Designing a nanobody against a Streptomyces acyl carrier protein

A serine at the start of a helix is the signature residue of this site. In acyl carrier proteins, this serine bears the phosphopantetheine arm that holds a growing acyl chain. Our target is an acyl carrier protein from Streptomyces, possibly just one domain of it, and our binder is a nanobody.

Target sequence: MTTVLDRVTQILVSHLGVDEGQVTPDTGFKELGMDSLDLVEIIIRFEEEFASEADSGDEFEITDDQARKITTVDDAVTYLKSRGIQDR

Starting nanobody: QVQLVESGGGSVQAGGSLRLSCAASGVGNRLLAMGWFRQAPGKQREFVAAIIWSPGTTYYADSVKGRFTITRDNAKNTMYLQMDSLKPEDTAVYYCNAYLAVGELDVTRYWGQGTQVTVSS

Structure prediction before any mutation:
Amino acid sequence: MTTVLDRVTQILVSHLGVDEGQVTPDTGFKELGMDSLDLVEIIIRFEEEFASEADSGDEFEITDDQARKITTVDDAVTYLKSRGIQDR
Amino acid sequence: QVQLVESGGGSVQAGGSLRLSCAASGVGNRLLAMGWFRQAPGKQREFVAAIIWSPGTTYYADSVKGRFTITRDNAKNTMYLQMDSLKPEDTAVYYCNAYLAVGELDVTRYWGQGTQVTVSS
């Protein structure tokens, strides 16, 4: 079973080169040293990974305003689940 | 005055090919990535492909892997989508988008007006 948290964590670890232990639900993205390019890469990776699982009634995209409100790992997980993406 | 200008849409028979282009202007040195989404009538807008402007890393939705290829011409700030082995389910309006840096930690996304792709059986 692979949770949304597990998948988000794997994306962050893979693209940022951080240790898995640095990534907890309350870990902040600024704490991980992200810059604007990192943010775009993570947004695109989320869209690639999760877009097919989103609710059929709404467009899946991560807007600028939503990206600014997503400051921790748990914020990202909560947002993705709010779009209908479920633990596997 | 960022502009994204799409071209290359049209109608084609199943199994055929089309090449979409998206030229970005007014982006300066802020351009971080470009990509494509598509929306069929009555469906949600879905991710198709994206390219990180430097170093050129690409991402694809599972439904198009092996059939679509995204590339860029760095000098022209132009992204291309080569669509091969087209299927009727690829019929949609294809939207170009671009991510631009805003300061150190912010980004802004711009969208084109869309170009229609129609694949007939």
């Amino acid at each position: 079973m692979t949770t949304v948290l597990d998948r988000v964590t794997q994306i962050l670890v893979s693209h940022l080169g951080v240790d898995e232990g640095q990534v907890t639900p309350d870990t902040g993205f600024k704490e991980l040293g992200m810059d604007s390019l990192d943010l775009v890469e993570i947004i695109i990776r989320f869209e690639e990974e999760f877009a097919s699982e989103a609710d059929s009634g709404d467009e899946f995209e991560i807007t600028d305003d939503q990206a600014r409100k997503i400051t921790t790992v748990d914020d990202a997980v909560t947002y993705l689940k709010s779009r209908g993406i479920q633990d596997r | 005055q960022v502009q994204l200008v799409e071209s290359g849409g049209g109608s084609v028979q199943a199994g055929g090919s089309l090449r979409l282009s998206c030229a970005a202007s007014g982006v300066g040195n802020r351009l971080l990535a470009m990509g494509w989404f598509r929306q069929a009538p009555g469906k949600q807008r879905e991710f198709v492909a994206a390219i990180i402007w430097s170093p050129g890393t690409t991402y694809y939705a599972d439904s198009v892997k092996g059939r679509f290829t995204i590339t860029r011409d760095n000098a022209k700030n132009t992204m291309y989508l080569q669509m091969d082995s087209l299927k009727p389910e690829d019929t949609a309006v294809y939207y170009c988008n671009a991510y631009l840096a805003v300061g150190e930690l912010d980004v802004t996304r711009y969208w084109g007006q869309g170009t229609q792709v129609t694949v007939s059986s």

Numbering runs sequentially along each chain, not by an antibody scheme. The serine is target S36, followed by a helical face of hydrophobic L37, V40 and I44 and acidic E41, E47 and E48. All structures and effects on binding here are computed predictions, not measurements. Replacements are always in the binder, and each mutant is built on the running best, initially the starting nanobody.

1. We begin in CDR3 with E to D at position 104 and D to E at position 106. E104 makes a backbone hydrogen bond with target S36, and D106 a salt bridge with target R68. The mutant is predicted to engage the target about as tightly as the running best, which stays. D104 trades the S36 bond for a salt bridge with target K30, while E106 still pairs with R68, so gains and losses may cancel.

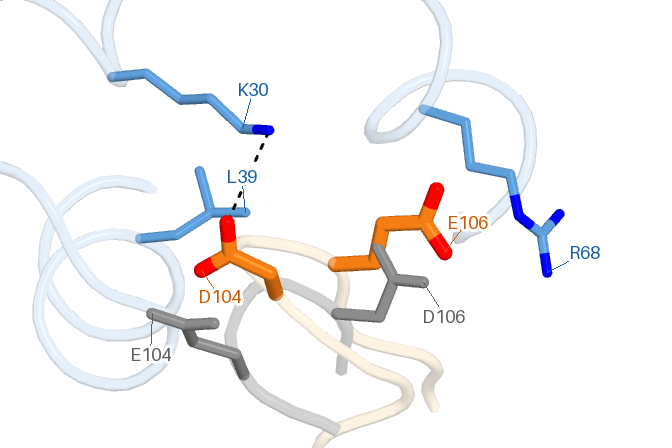
E to D at 104 and D to E at 106 near target K30, L39 and R68, with old side chains gray, new ones orange and target residues blue. Each close-up shows one of several predicted models, with close polar atoms joined by dashes; the text goes by what most predictions agree on, which may be fewer bonds.

2. Next come L to I at position 32 in CDR1 and I to D at position 52 in CDR2. L32 rests on target S36, L37 and V40, and I52 on target E41. The computed verdict is an impaired binder, and we keep neither replacement. I32 retains the leucine's partners, but D52 puts a negative charge beside E41. Repulsion is a plausible cause, though neither replacement is tested alone.

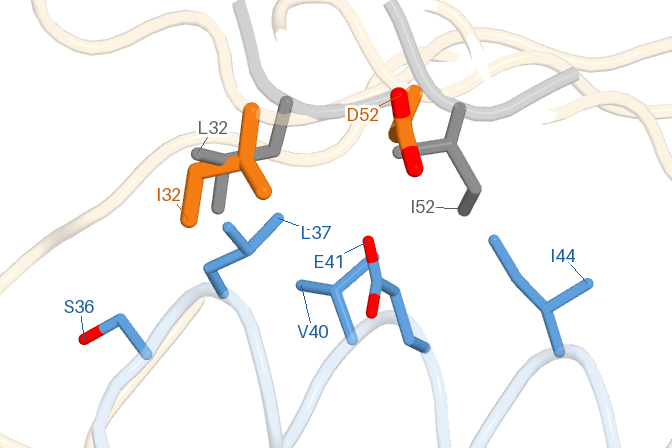
L to I at 32 and I to D at 52, with target S36, L37, V40, E41 and I44.

3. Consider Y to L at position 59 in CDR2 and T to S at position 108 in CDR3. Y59 lies across target I44, R45 and E48, whereas T108 only grazes target D64 and R68. The pair renders the modelled binder less sticky and is dropped. S108 remains marginal, L59 no longer reaches E48, and binder Y60 loses its backbone hydrogen bond to that glutamate. Leucine may cover this surface less well than a flat ring.

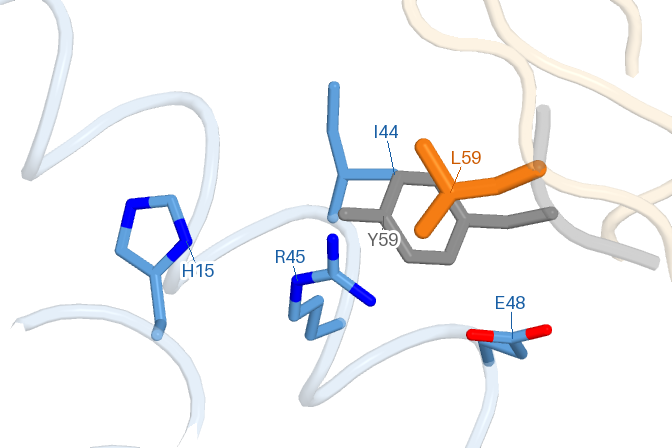
Y to L at 59, with target I44, R45 and E48.

4. This mutant combines L to D at position 32 with Y to L at position 99 in CDR3. L32 covers target S36, L37 and V40; Y99 touches target V40 and I44 and hydrogen-bonds to E47. Predicted binding is far weaker, so the running best stands. No reliable placement emerges, leaving no contacts to read. A charge against hydrophobic surface and the loss of a ring could each be costly.

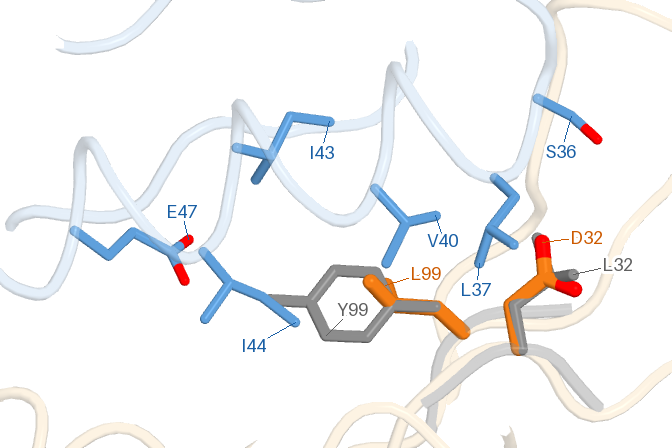
L to D at 32 and Y to L at 99, laid onto the earlier pose, near target L37, V40, I44 and E47.

5. Now take Y to D at position 59 alone, removing the ring that spans target I44, R45 and E48. The predicted verdict is an impaired binder, which we discard. Its position on the target is uncertain. Aspartate presumably offers I44 little cover and brings like charge toward E48.

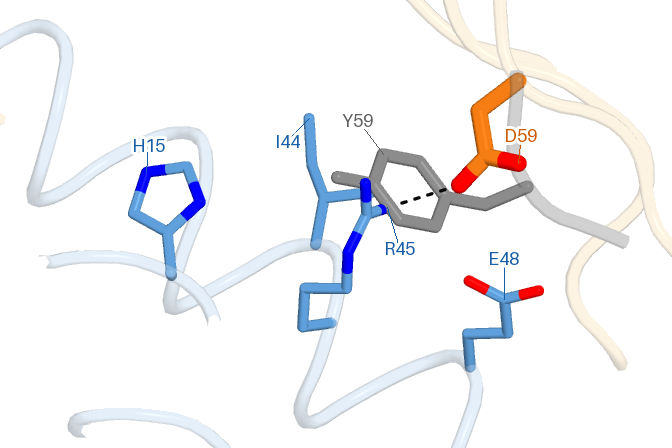
Y to D at 59, with target I44, R45 and E48.

6. Here we have I to Y at position 52 and T to P at position 108. I52 leans on target E41, and T108 skims target D64 and R68. The binder is predicted to become less sticky, and both are set aside. The model settles on no dependable arrangement. Tyrosine might crowd the interface, or proline might distort CDR3; we cannot tell which.

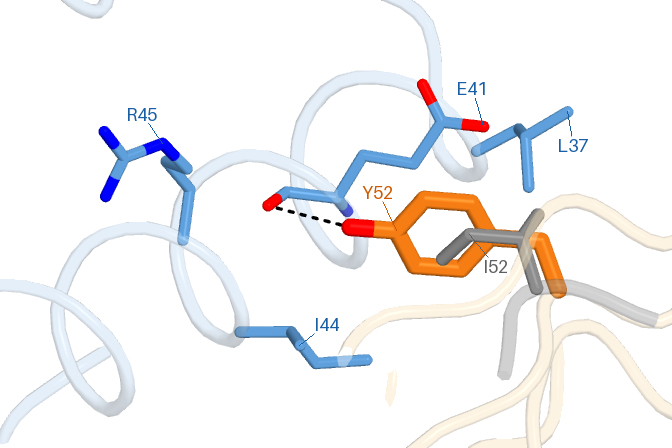
I to Y at 52, with target L37, E41, I44 and R45.

7. D to H at position 106 replaces the acid paired with target R68. The mutant is expected to bind about as tightly as the running best, which is unchanged. H106 lies against R68 without a salt bridge. Binder G103 and E104 gain backbone hydrogen bonds to target S36, while contacts with target L37 and E48 are lost elsewhere. Negative charge at 106 therefore seems dispensable.

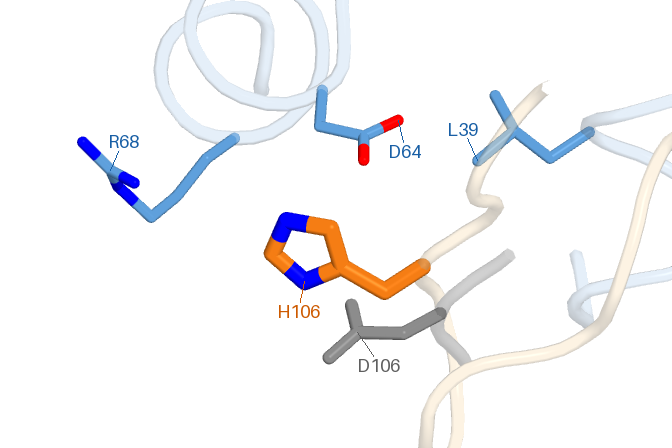
D to H at 106, with target L39, D64 and R68.

8. A to V at position 33 enlarges a CDR1 residue that just brushes target V40 and I44. The computed verdict is an impaired binder, so alanine stays. With no trustworthy model of the complex, contacts cannot explain this. There may simply be no room for a branched side chain.

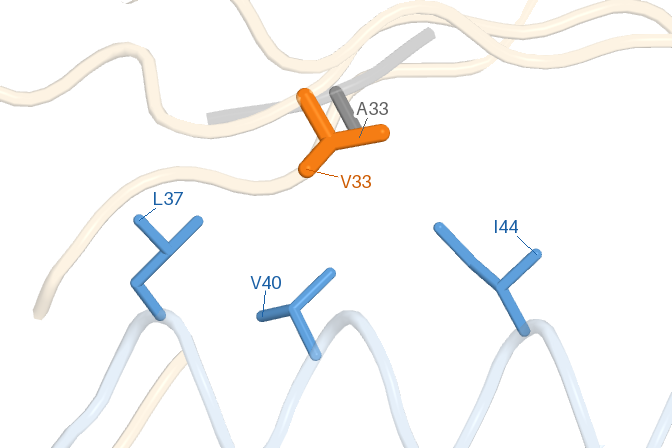
A to V at 33, with target L37, V40 and I44.

9. We pair I to R at position 52 with V to N at position 107 in CDR3. I52 touches target E41; V107 sits on target S36 and V40, and its backbone hydrogen-bonds to R68. The modelled binder becomes less sticky and is not kept. It also docks differently, with R52 against target I44 and salt-bridged to E47, and N107 hardly reaching E48. Losing the hydrophobic side chains may unseat the original pose.

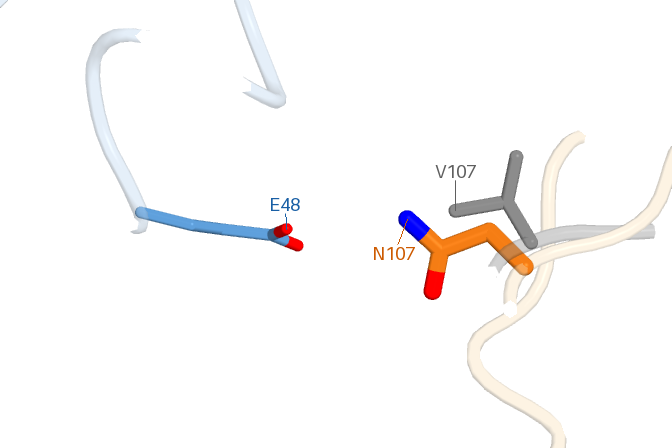
V to N at 107 near target E48, with the old binder laid onto the new pose.

10. The replacements are Y to F at position 59 and V to F at position 107. Y59 spans target I44, R45 and E48, and V107 contacts target S36, V40 and R68. This mutant is predicted to engage the target more tightly and becomes the running best. F59 keeps the tyrosine's partners. F107 retains the backbone bond to R68 and spreads over target L39, V40, I43, D64 and A67, while binder residues 103 to 105 gain backbone bonds to S36. Filling this largely hydrophobic patch is the likely benefit, although the replacements are not separated.

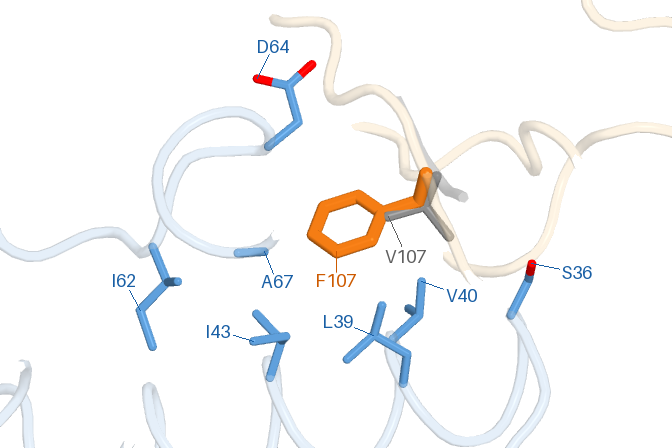
V to F at 107, with target S36, L39, V40, I43, D64 and A67.

11. R to D at position 109 reverses a CDR3 charge. R109 forms a salt bridge with target E47 and a hydrogen bond to the backbone of target I62. The predicted verdict is an impaired binder, and arginine stays. The pose changes, leaving D109 near target E41, another acid. This acidic face probably repels a carboxylate where it attracts arginine.

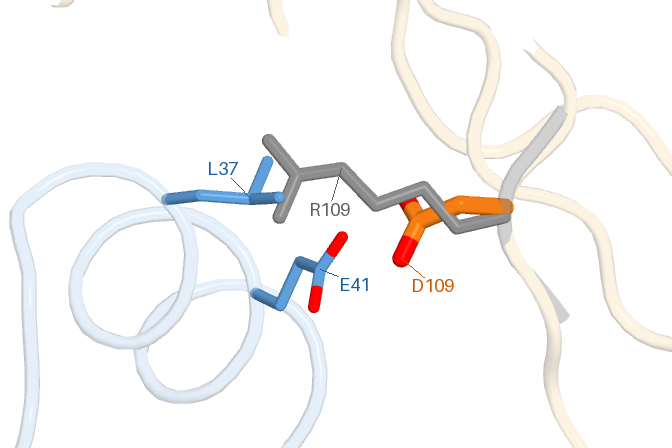
R to D at 109 near target L37 and E41, with the old binder laid onto the new pose.

12. F to K at position 59 replaces the ring lying over target I44, R45 and E48. It renders the binder less sticky in the prediction and is dropped. K59 makes only glancing contact with I44 and E48, and binder Y60 loses its bond to E48. Despite the nearby acid, broad contact seems to matter more here than positive charge.

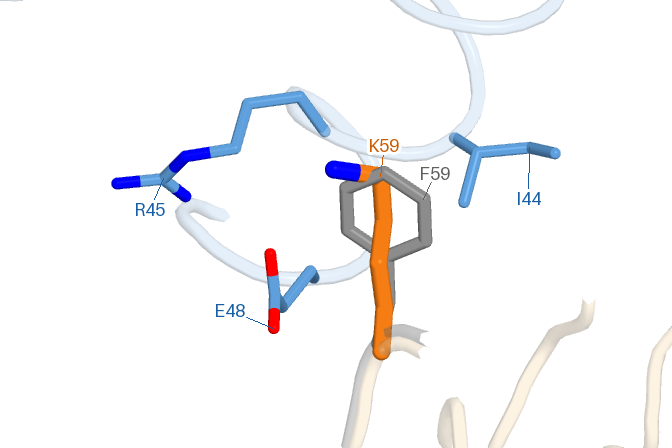
F to K at 59, with target I44, R45 and E48.

13. Take F to L at position 59 together with R to Q at position 109. F59 covers target I44, R45 and E48, while R109 links to target E47 and I62. The mutant is expected to bind less tightly, so the running best holds. L59 keeps the ring's partners. Q109 keeps the I62 bond and hydrogen-bonds to target D64, but the E47 salt bridge is gone. That loss, the missing ring, or both may be responsible.

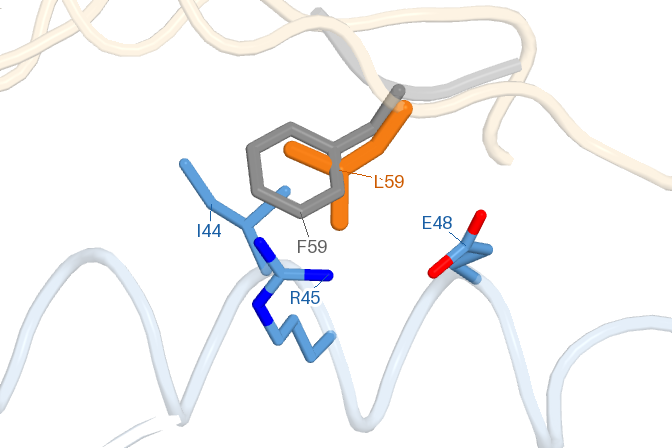
F to L at 59, with target I44, R45 and E48.

14. Next are Y to F at position 99 and T to N at position 108. Y99 rests on target V40 and I44 and hydrogen-bonds to E47; T108 has only slight contact with target D64 and R68. The computed verdict is a greatly improved binder, our new running best. F99 gives up the E47 bond but still covers V40 and I44. N108 hydrogen-bonds to R68, and binder framework W111 to target E61. The added bonds may help, as may shedding a hydroxyl beside hydrophobic surface, but the credit cannot be divided.

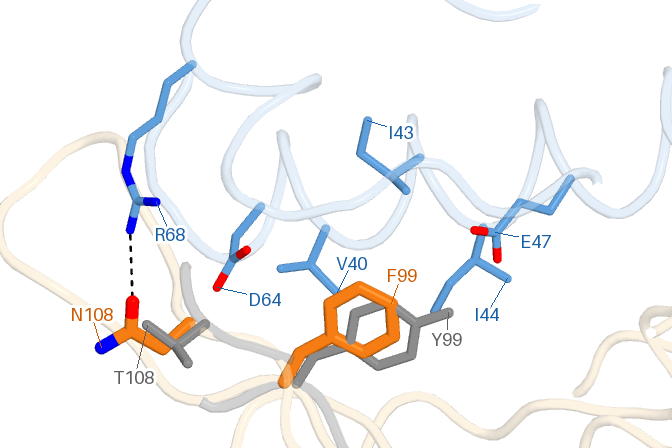
Y to F at 99 and T to N at 108, with target V40, I44, E47, D64 and R68.

15. This mutant carries L to F at position 32 and S to Y at position 54 in CDR2. L32 meets target S36, L37 and V40, and S54 grazes L37. The pair renders the modelled binder less sticky and is discarded. F32 reaches the same residues, Y54 finds no lasting partner, and binder E104 and Y60 lose backbone bonds to target S36 and E48. The extra bulk may nudge the loops out of place.

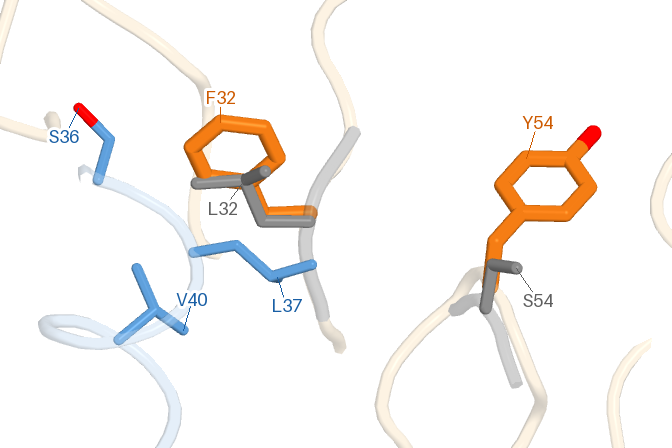
L to F at 32 and S to Y at 54, with target S36, L37 and V40.

16. W to M at position 53 changes a CDR2 residue with no consistent target contact. The mutant is predicted to engage the target more tightly and becomes the running best. M53 has no consistent partner either, so contacts do not explain the gain. An indirect effect on loop shape is possible.

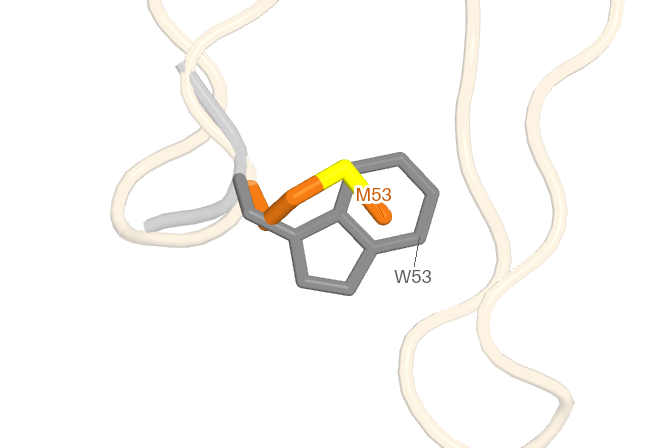
W to M at 53, with no target residue close enough to be drawn.

17. We combine E to D at position 104 with D to S at position 106. Both original residues make backbone hydrogen bonds to target S36, and D106 also lies against target R68 and salt-bridges to it. The predicted verdict is a severely impaired binder, and neither is kept. The pose changes, and neither new residue holds on to the target. Earlier backgrounds tolerate D104, as well as E or H at 106, so serine may be too small to support R68, or the combination may upset the loop.

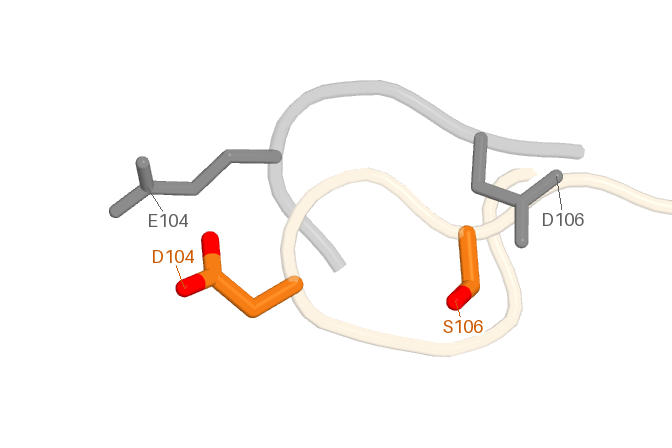
E to D at 104 and D to S at 106, with the old binder laid onto the new pose and no target residue close enough to be drawn.

18. Here the replacements are I to L at position 52 and G to L at position 103 in CDR3. I52 touches target E41, and the G103 backbone hydrogen-bonds to target S36. The binder is predicted to become less sticky, and the running best stays. L52 adds contact with target L37 and L103 keeps its bond, but binder E104 loses its bonds to S36 and binder L32 leaves target V40. The loop may need glycine's flexibility, though L52 could also contribute.

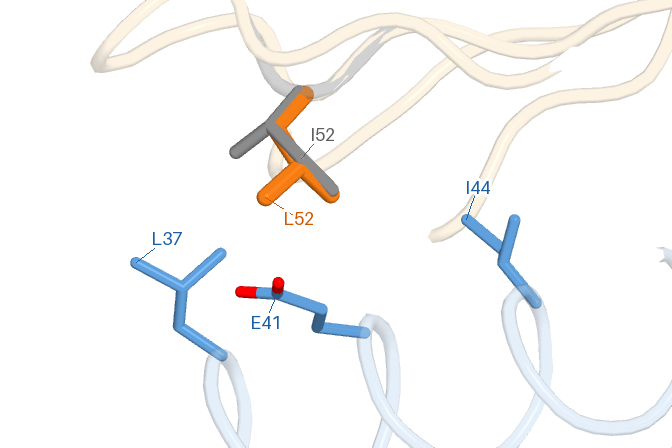
I to L at 52, with target L37, E41 and I44.

The overall best is mutant 16, predicted to bind far better than the start and with a confidently modelled interface. It carries W to M at position 53, Y to F at positions 59 and 99, V to F at position 107 and T to N at position 108.

Final nanobody: QVQLVESGGGSVQAGGSLRLSCAASGVGNRLLAMGWFRQAPGKQREFVAAIIMSPGTTFYADSVKGRFTITRDNAKNTMYLQMDSLKPEDTAVYYCNAFLAVGELDFNRYWGQGTQVTVSS

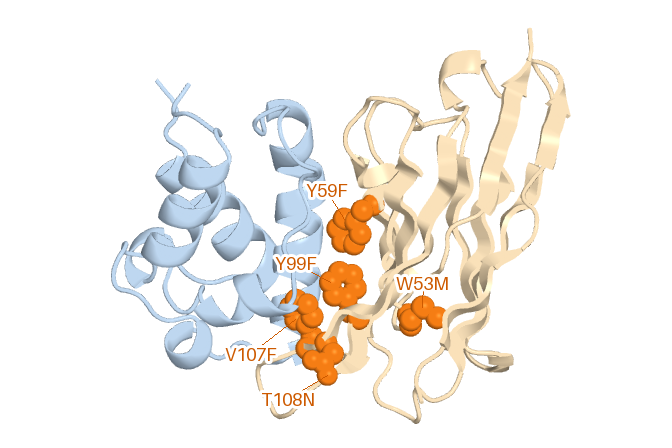
The final complex, with the target pale blue, the binder pale orange and side chains that differ from the start as orange spheres.

What does this target want? The predictions favor hydrophobic cover along its helix: binder L32 over target L37 and V40, F99 over V40 and I44, an aromatic ring at 59 across I44, R45 and E48, and F107 in the patch formed by L39, V40, I43 and A67. They favor a CDR3 backbone, from binder G103 to D106, that hydrogen-bonds to target S36, with L105 resting on target F29, M34 and L39. Around this core, the preferred design is polar: binder D106 and N108 meet target R68, binder R109 pairs with target E47, and framework R45 pairs with target E59.

The predictions argue against acids at binder positions 59 and 109, lysine at 59 and valine at 33. Less certainly, because the evidence comes from paired replacements, they favor keeping L32, I52 and G103 and avoiding serine at 106.